# Mutating a minibinder against a DUF2867 protein

The target is a DUF2867 domain-containing protein from Streptomyces alkaliterrae.

Target sequence: MDVFALDSPAPVDGSPERWARVVLEESAGFGGQFVWRVLLGLRLRWRKTPTHVAGWRIAARGDGWIELAARSPLLSGHLLVRAQGRELSLTTALHYRRRLGARIWSRLSATHRRAAPTLLRQAYEAERARGAAGRG

Starting minibinder, 89 residues: NLSFIDDKVDFRFGFDGESEEEMREWNGPGIDLFRAVLKIVKEGEDLSDEELARLIVEEMRRFLRENGIPDDPNSELNARLAIKVFRLV

Predicted complex (target, then binder):
Amino acid sequence: MDVFALDSPAPVDGSPERWARVVLEESAGFGGQFVWRVLLGLRLRWRKTPTHVAGWRIAARGDGWIELAARSPLLSGHLLVRAQGRELSLTTALHYRRRLGARIWSRLSATHRRAAPTLLRQAYEAERARGAAGRG
Amino acid sequence: NLSFIDDKVDFRFGFDGESEEEMREWNGPGIDLFRAVLKIVKEGEDLSDEELARLIVEEMRRFLRENGIPDDPNSELNARLAIKVFRLV
């Protein structure tokens, strides 16, 4: 299991599902979709639905967290978003079905690890800006 | 957790037995981008990484325009990752 996570240093307000959408739909944007769909081949839902976040199926929810899942012929992936107290984090876990899946991820993992802190910070800053604008 | 089933499986954009319509229902027009990028890498084996990345970025930007999606700041990075990935297949 490859875990890639970074905690936010500041308090987070809102549901883990809302934060998952800000991180994965807004902050990750098209770049995230390209990596997941084109490079990893993950089967993601194209249409927006309440049962999916950024095309990933909502697999489970708990207090302060949400788990998302997706799969391809080469691998399956799980994303865990935690948003509780001062924690905003993203954990990525992959289960390889084929060796090619592991080889592809080995080409992507270092870049993905470096990008995750920026995704979380951008999401936090965007949500704060919306809160400020909504009050103005 | 991690497991290997077979090390000689062809890279695919869908599960065995899925039709073109089924793949498009799930992934939308992303299938076209996948195929375009794969073609650029496989047909451009004599091109430098810089030339390949430029062609892939142009294809990505065409896709974004056609689908009404704002330009992405990570296009160059993702194009270079695509070169590395698609050389595996």

The site centres on a hydrophobic stretch of target helix carrying Phe30, Phe34, Val38 and Leu39, which the binder covers with helices 3, 4 and 5. Binder helix 5 also lies along the target's Ile104, Arg107, Leu108 and Thr111. Helix 2 meets the target loop from Arg43 to Trp46, while helix 1 and the loop after it reach the target's Pro73 and Leu74.

All structures and effects on binding here are a prediction model's presumably reasonable guesses, not measurements. Each step mutates the best design so far, called the reference, and is compared with it.

Step 1. I5H+M60V ranks far worse than the starting design. The binder's Met60 lies against target Phe30 and Phe34, whereas the shorter valine only grazes Phe34, and the binder adopts a different pose. Lost hydrophobic cover is a plausible cause, but His5 may contribute, although position 5 has no consistent target contact in either design.

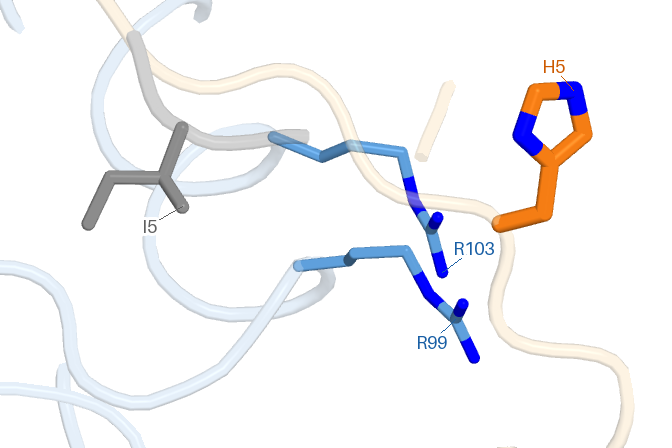
I5H near target Arg99 and Arg103, with the old binder overlaid on the new pose; close-ups show the old side chain in gray, the new in orange and target residues in blue. Here and below, any dashes link polar atoms that lie close in one sampled model; the discussion ignores those that don't recur across predictions.

Step 2. With I5Y+A82E, predicted binding is far weaker, and the binder cannot be placed reliably. Its Ala82 originally rests on target Phe34, where burying a glutamate's charge would probably be costly. Tyr5 could also disturb the binder, so the cause remains uncertain.

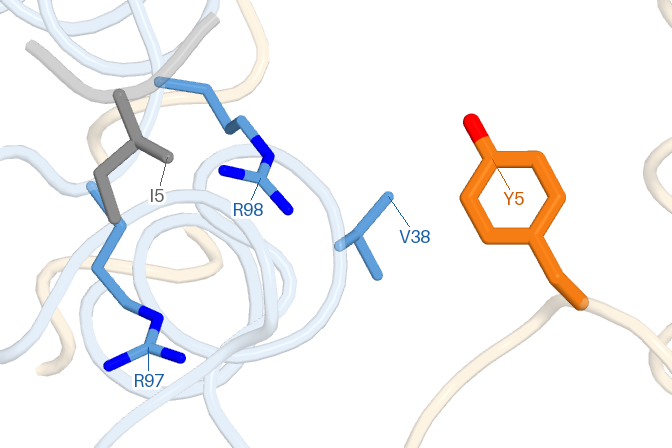
I5Y overlaid on the earlier design's pose, with target Val38, Arg97 and Arg98.

Step 3. V9W+V85F is far inferior by the score. Binder Phe85 meets the same target residues as the valine, Leu39, Ile104 and Leu108, while position 9 loses a faint contact with target Leu100. Nearby, binder Leu77 and Leu81 separate from target Thr111 and Leu108, respectively, and binder Asn27 loses its hydrogen bond to target Arg37. The larger ring may lever helix 5 away, though its effect cannot be separated from that of Trp9.

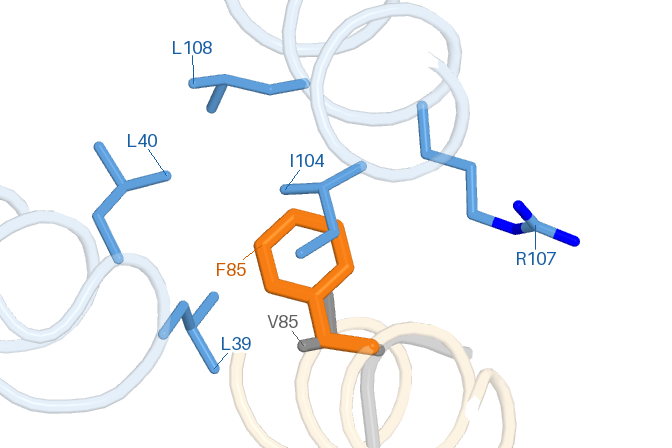
V85F among target Leu39, Leu40, Ile104, Arg107 and Leu108.

Step 4. E25K+P29V ranks far worse and yields no dependable model of the complex. In the reference, binder Pro29 sits against target Trp46, and binder Glu25 brushes target Arg45. Lysine would bring positive charge to an arginine-rich loop, and valine would remove a rigid ring suited to an aromatic face. Either could explain the loss.

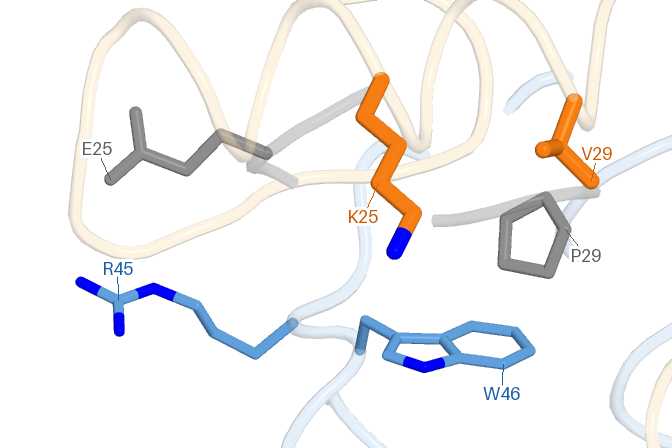
P29V and E25K beside target Arg45 and Trp46.

Step 5. L2V+L88R weakens predicted binding. Binder Leu88 nestles among target Arg103, Ile104 and Arg107, but Arg88 finds no lasting partner, perhaps because like charges repel. Binder Phe11 also leaves target Ile104. New contacts, from binder Arg12 to target Leu74 and faintly from binder Val2 to target Arg107, apparently do not compensate.

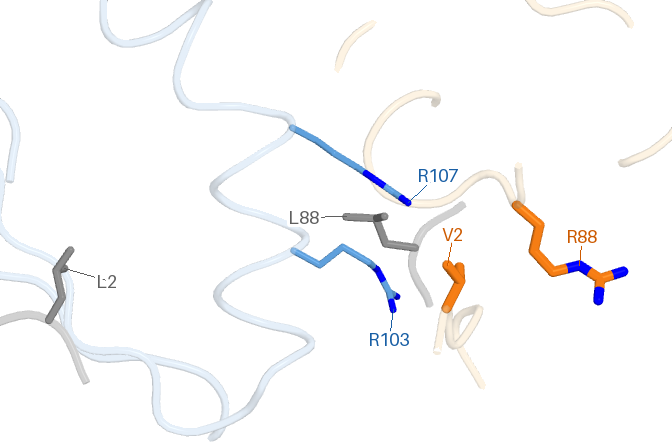
L88R and L2V near target Arg103 and Arg107, with the old binder overlaid on the new pose.

Step 6. L33F ranks worse. The binder's leucine spans target Phe30, Phe34 and Val38, and phenylalanine keeps only the latter two. Binder Leu81 gains target Leu39, but the hydrogen bond from binder Asn27 to target Arg37 disappears. Both side chains are hydrophobic, so shape probably makes the difference.

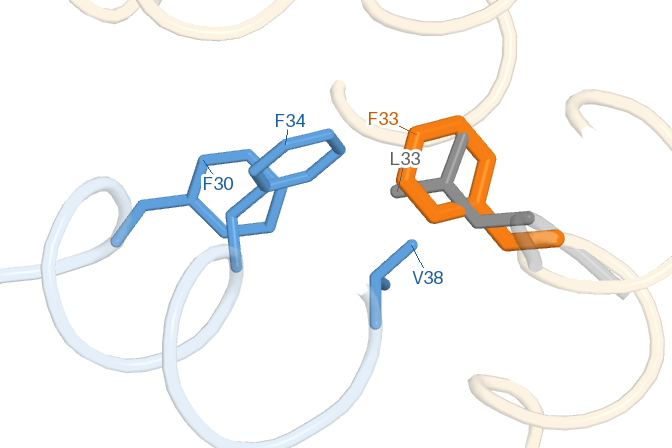
L33F facing target Phe30, Phe34 and Val38.

Step 7. G30A strengthens predicted binding. Binder Gly30 only skims target Val38, whereas alanine settles against target Arg37. Elsewhere, binder Phe13 gains target Gly41 and binder Phe11 loses target Ile104. The added methyl group may fill a small gap and steady helix 3, since alanine favors helices more than glycine does. This design becomes the reference.

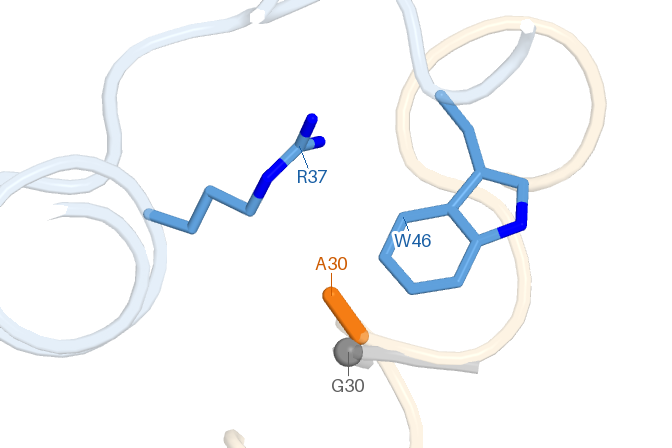
G30A with target Arg37 and Trp46.

Step 8. W26R+M60I ranks about level with the new reference and is not kept. Binder Arg26 loses the tryptophan's contact with target Arg45 and lies against the like-charged target Arg43, yet the backbone hydrogen bond with target Trp46 survives. Binder Ile60 still covers target Phe34. Binder Phe13 leaves target Gly41, while binder Ile69 reaches target Phe30 and binder Asn78 hydrogen-bonds to the backbone of target Gly31. Gains and losses may cancel.

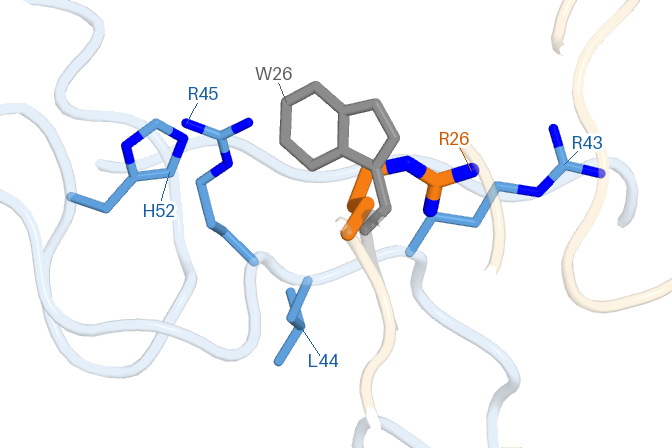
W26R beside target Arg43, Leu44, Arg45 and His52.

Step 9. N78L leaves predicted binding essentially unchanged. The binder's asparagine contacts target Phe34, and leucine extends this to target Phe30 and Gly31. A nonpolar side chain looks well suited to these rings, so the contacts do not explain the lack of benefit. Asn78 stays.

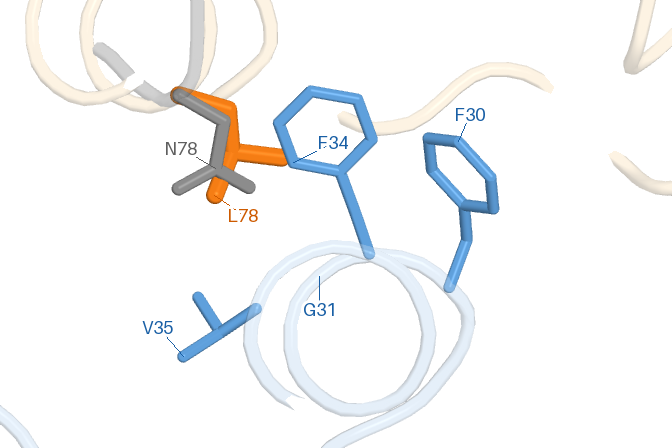
N78L with target Phe30, Gly31, Phe34 and Val35.

Step 10. F13G is about equal to the reference by the score. Binder Phe13 rests on target Leu40 and Gly41, while glycine makes only glancing contact with target Arg43 and Pro73. That a whole ring can go suggests it contributes little on balance. The mutation is not carried forward.

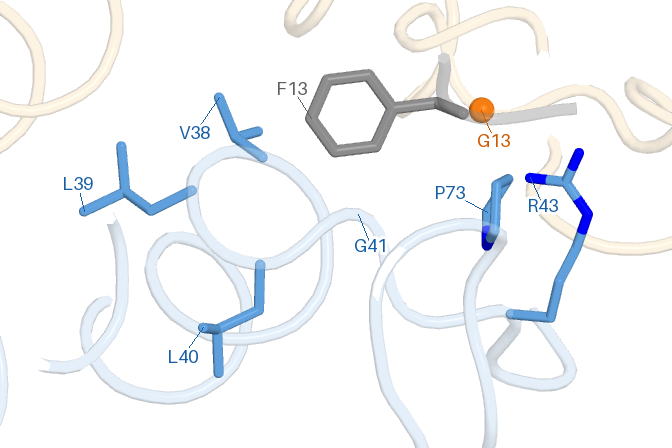
F13G near target Val38 through Gly41, Arg43 and Pro73.

Step 11. For F11L+F13L, the ranking hardly moves. Binder position 11 gives up a marginal contact with target Pro73, and Leu13 merely brushes target Gly41 and Arg43. Neither aromatic ring seems essential to this part of helix 1, but the reference stands.

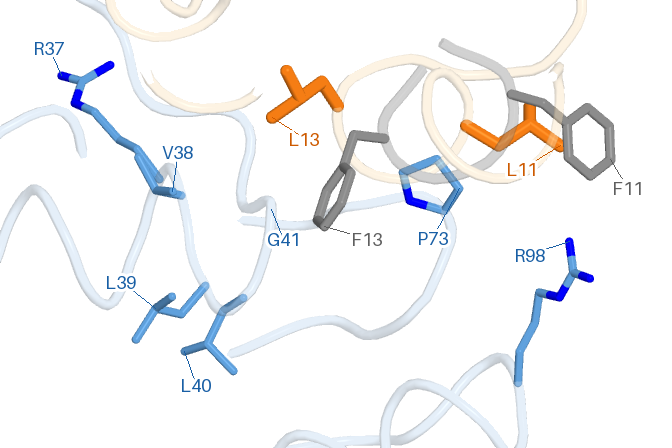
F13L and F11L with target Arg37 through Gly41, Pro73 and Arg98.

Step 12. F15Y makes no clear difference to predicted binding. The binder's Phe15 lies across target Arg71, Ser72 and Pro73, whereas the more polar tyrosine retains just a light touch on Arg71. This contact between loops is probably peripheral. Phenylalanine remains in the reference.

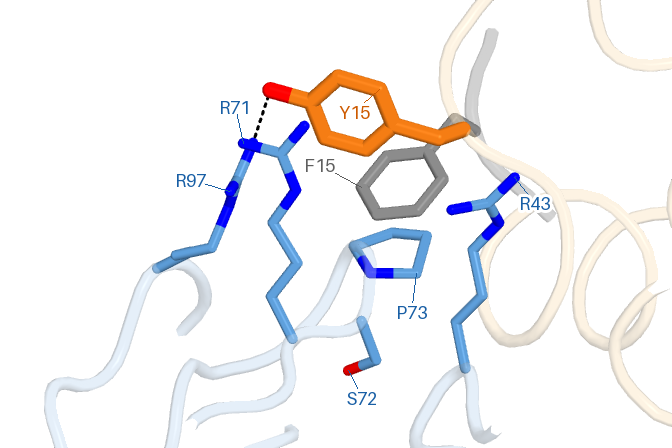
F15Y near target Arg43, Arg71, Ser72, Pro73 and Arg97.

Step 13. F86K makes predicted binding far weaker. Binder Phe86 presses against target Val38, and lysine replaces that contact with a hydrogen bond to the same residue's backbone. Binder Val37 also comes into contact with target Val38. As the only mutation, F86K accounts for the loss, probably because a hydrogen bond cannot repay the cost of putting a charge in a hydrophobic patch.

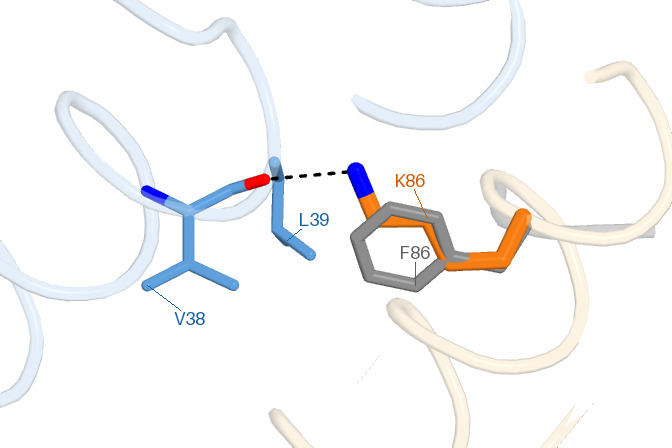
F86K beside target Val38 and Leu39.

Step 14. R12M+S75L is superior by the score. Binder Arg12 only grazes target Pro73 and Leu74, but methionine fits against target Gly41 and Leu74. Binder Ser75 has no regular partner on the target, while leucine reaches target Phe30. Binder Phe11 also gains target Arg98. Both mutations add nonpolar contact, and either or both may supply the benefit. They join G30A in the reference.

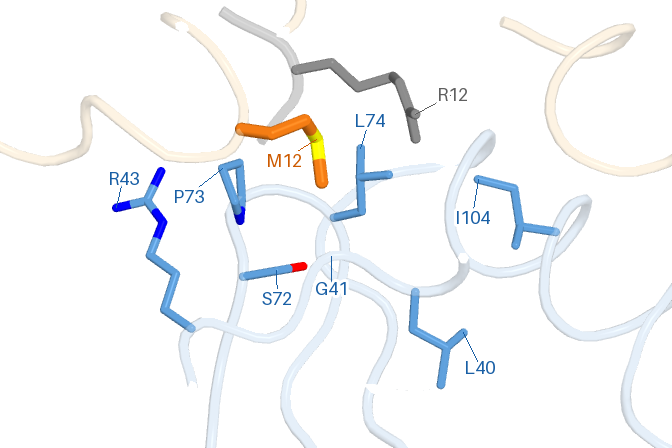
R12M among target Leu40, Gly41, Arg43, Ser72 through Leu74, and Ile104.

Step 15. F34Y+A82V ranks far worse. The binder's Tyr34 still meets target Val38, and its Val82 keeps target Phe34 while adding Leu39. However, binder Phe15, Leu33 and Phe63 lose target Arg43, Val38 and Trp46, respectively, despite gains elsewhere at target Arg37, Arg43 and Leu100. A hydroxyl in nonpolar surroundings or a beta-branched valine in a helix could upset the fit, and this step cannot tell which.

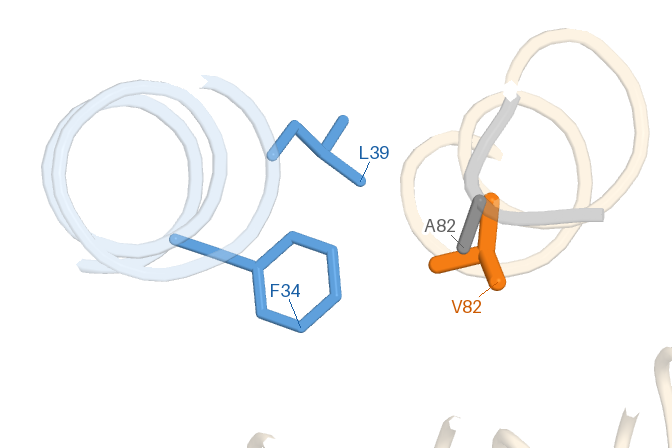
A82V facing target Phe34 and Leu39.

Step 16. With N67D, predicted binding stays about the same. The binder's aspartate drops the asparagine's slight contact with target Trp46. Backbone hydrogen bonds appear from binder Phe11, Phe13 and Trp26 to target Arg98, Arg43 and Trp46, while binder Leu33 and Phe63 part from target Phe30 and Trp46. These shifts may offset one another, and Asn67 is retained.

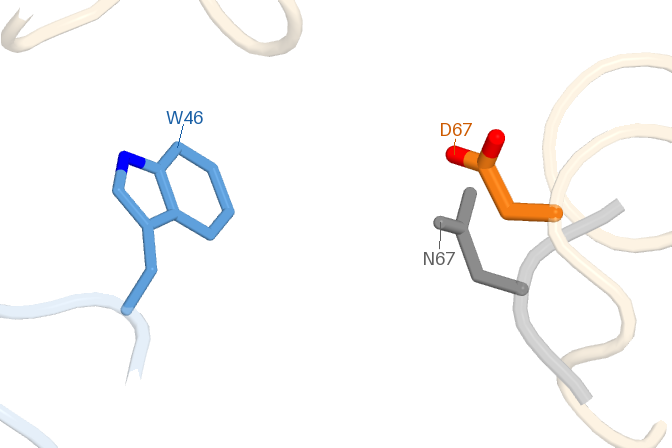
N67D near target Trp46.

Step 17. N27Y+F86L roughly ties with the reference and is set aside. Binder Asn27 skirts the target's Arg43 loop, whereas tyrosine lies against target Gly41 and Arg43 and hydrogen-bonds to both, at Gly41 through the backbone. Binder Phe86 covers target Val38 and Leu39, but leucine scarcely reaches Leu39. The backbone bonds of step 16 recur, while binder Trp26 loses target Arg45 and binder Leu33 loses target Phe30 and Val38. A gain at position 27 may mask a loss at 86, or both may be neutral.

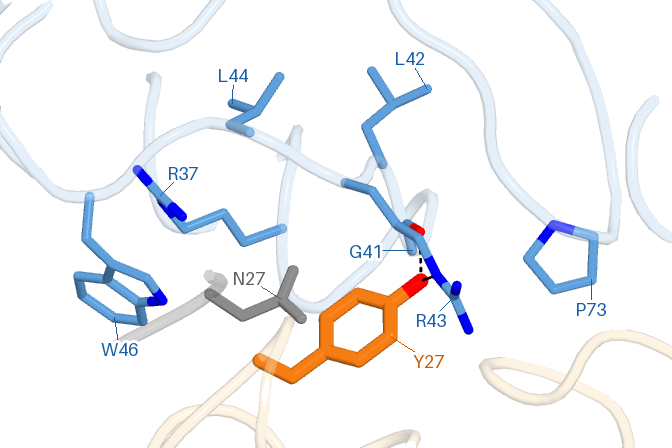
N27Y with target Arg37, Gly41 through Leu44, Trp46 and Pro73.

Step 18. A82Y ranks about the same and is not adopted. Binder Tyr82 keeps target Phe34 and adds Leu39. The binder's Phe11 and Phe13 gain contacts, but its Met60 and Asp72 lose packing against target Phe30, and its Phe63 leaves target Trp46. Since a large ring is tolerated at position 82, size alone is unlikely to explain steps 2 and 15. Charge, branching or the accompanying mutations are likelier causes.

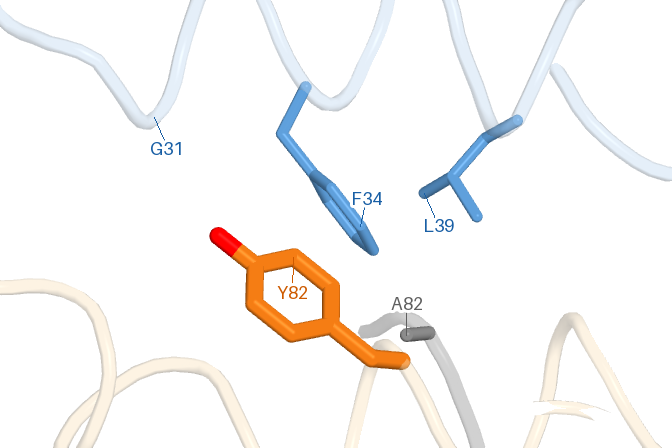
A82Y beside target Gly31, Phe34 and Leu39.

The best design overall is R12M+G30A+S75L. It ranks better than the starting design, and its interface is predicted with confidence.

Final sequence: NLSFIDDKVDFMFGFDGESEEEMREWNGPAIDLFRAVLKIVKEGEDLSDEELARLIVEEMRRFLRENGIPDDPNLELNARLAIKVFRLV

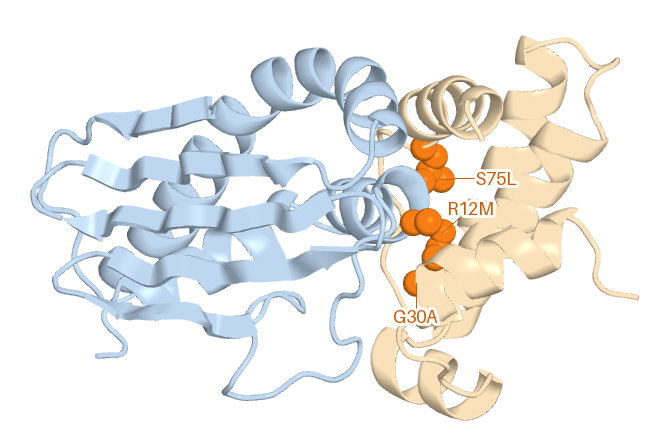
The final complex, with the target in pale blue, the binder in pale orange and the side chains of R12M, G30A and S75L as orange spheres.

The predictions favor a binder that covers the target's Phe30, Phe34, Val38 and Leu39 with closely fitting, mostly nonpolar side chains. Binder Leu33, Phe34, Met60, Phe63, Leu64, Ala82 and Phe86 form this core, and Leu81, Val85 and Leu88 extend it along the target helix bearing Ile104 and Leu108. Binder Trp26 and Pro29 hold target Trp46, through a backbone hydrogen bond and ring contact respectively.

Single mutations give the clearest preferences in the binder: alanine over glycine at 30, leucine over phenylalanine at 33, and phenylalanine over lysine at 86. Methionine at 12 and leucine at 75 are favored as a pair. Positions 11, 13, 15, 67 and 78 tolerate the replacements tried, so a contact gained or lost need not change predicted binding.

The clearest thing to avoid is a charge against the hydrophobic patch, as with lysine at binder position 86 and possibly glutamate at 82. Evidence from paired mutations also argues, less firmly, against positive charge at 25 or 88 near target arginines, valine at 29, 60 or 82, tyrosine at 34, phenylalanine at 85, and replacing the binder's Ile5 or Val9 with aromatic side chains.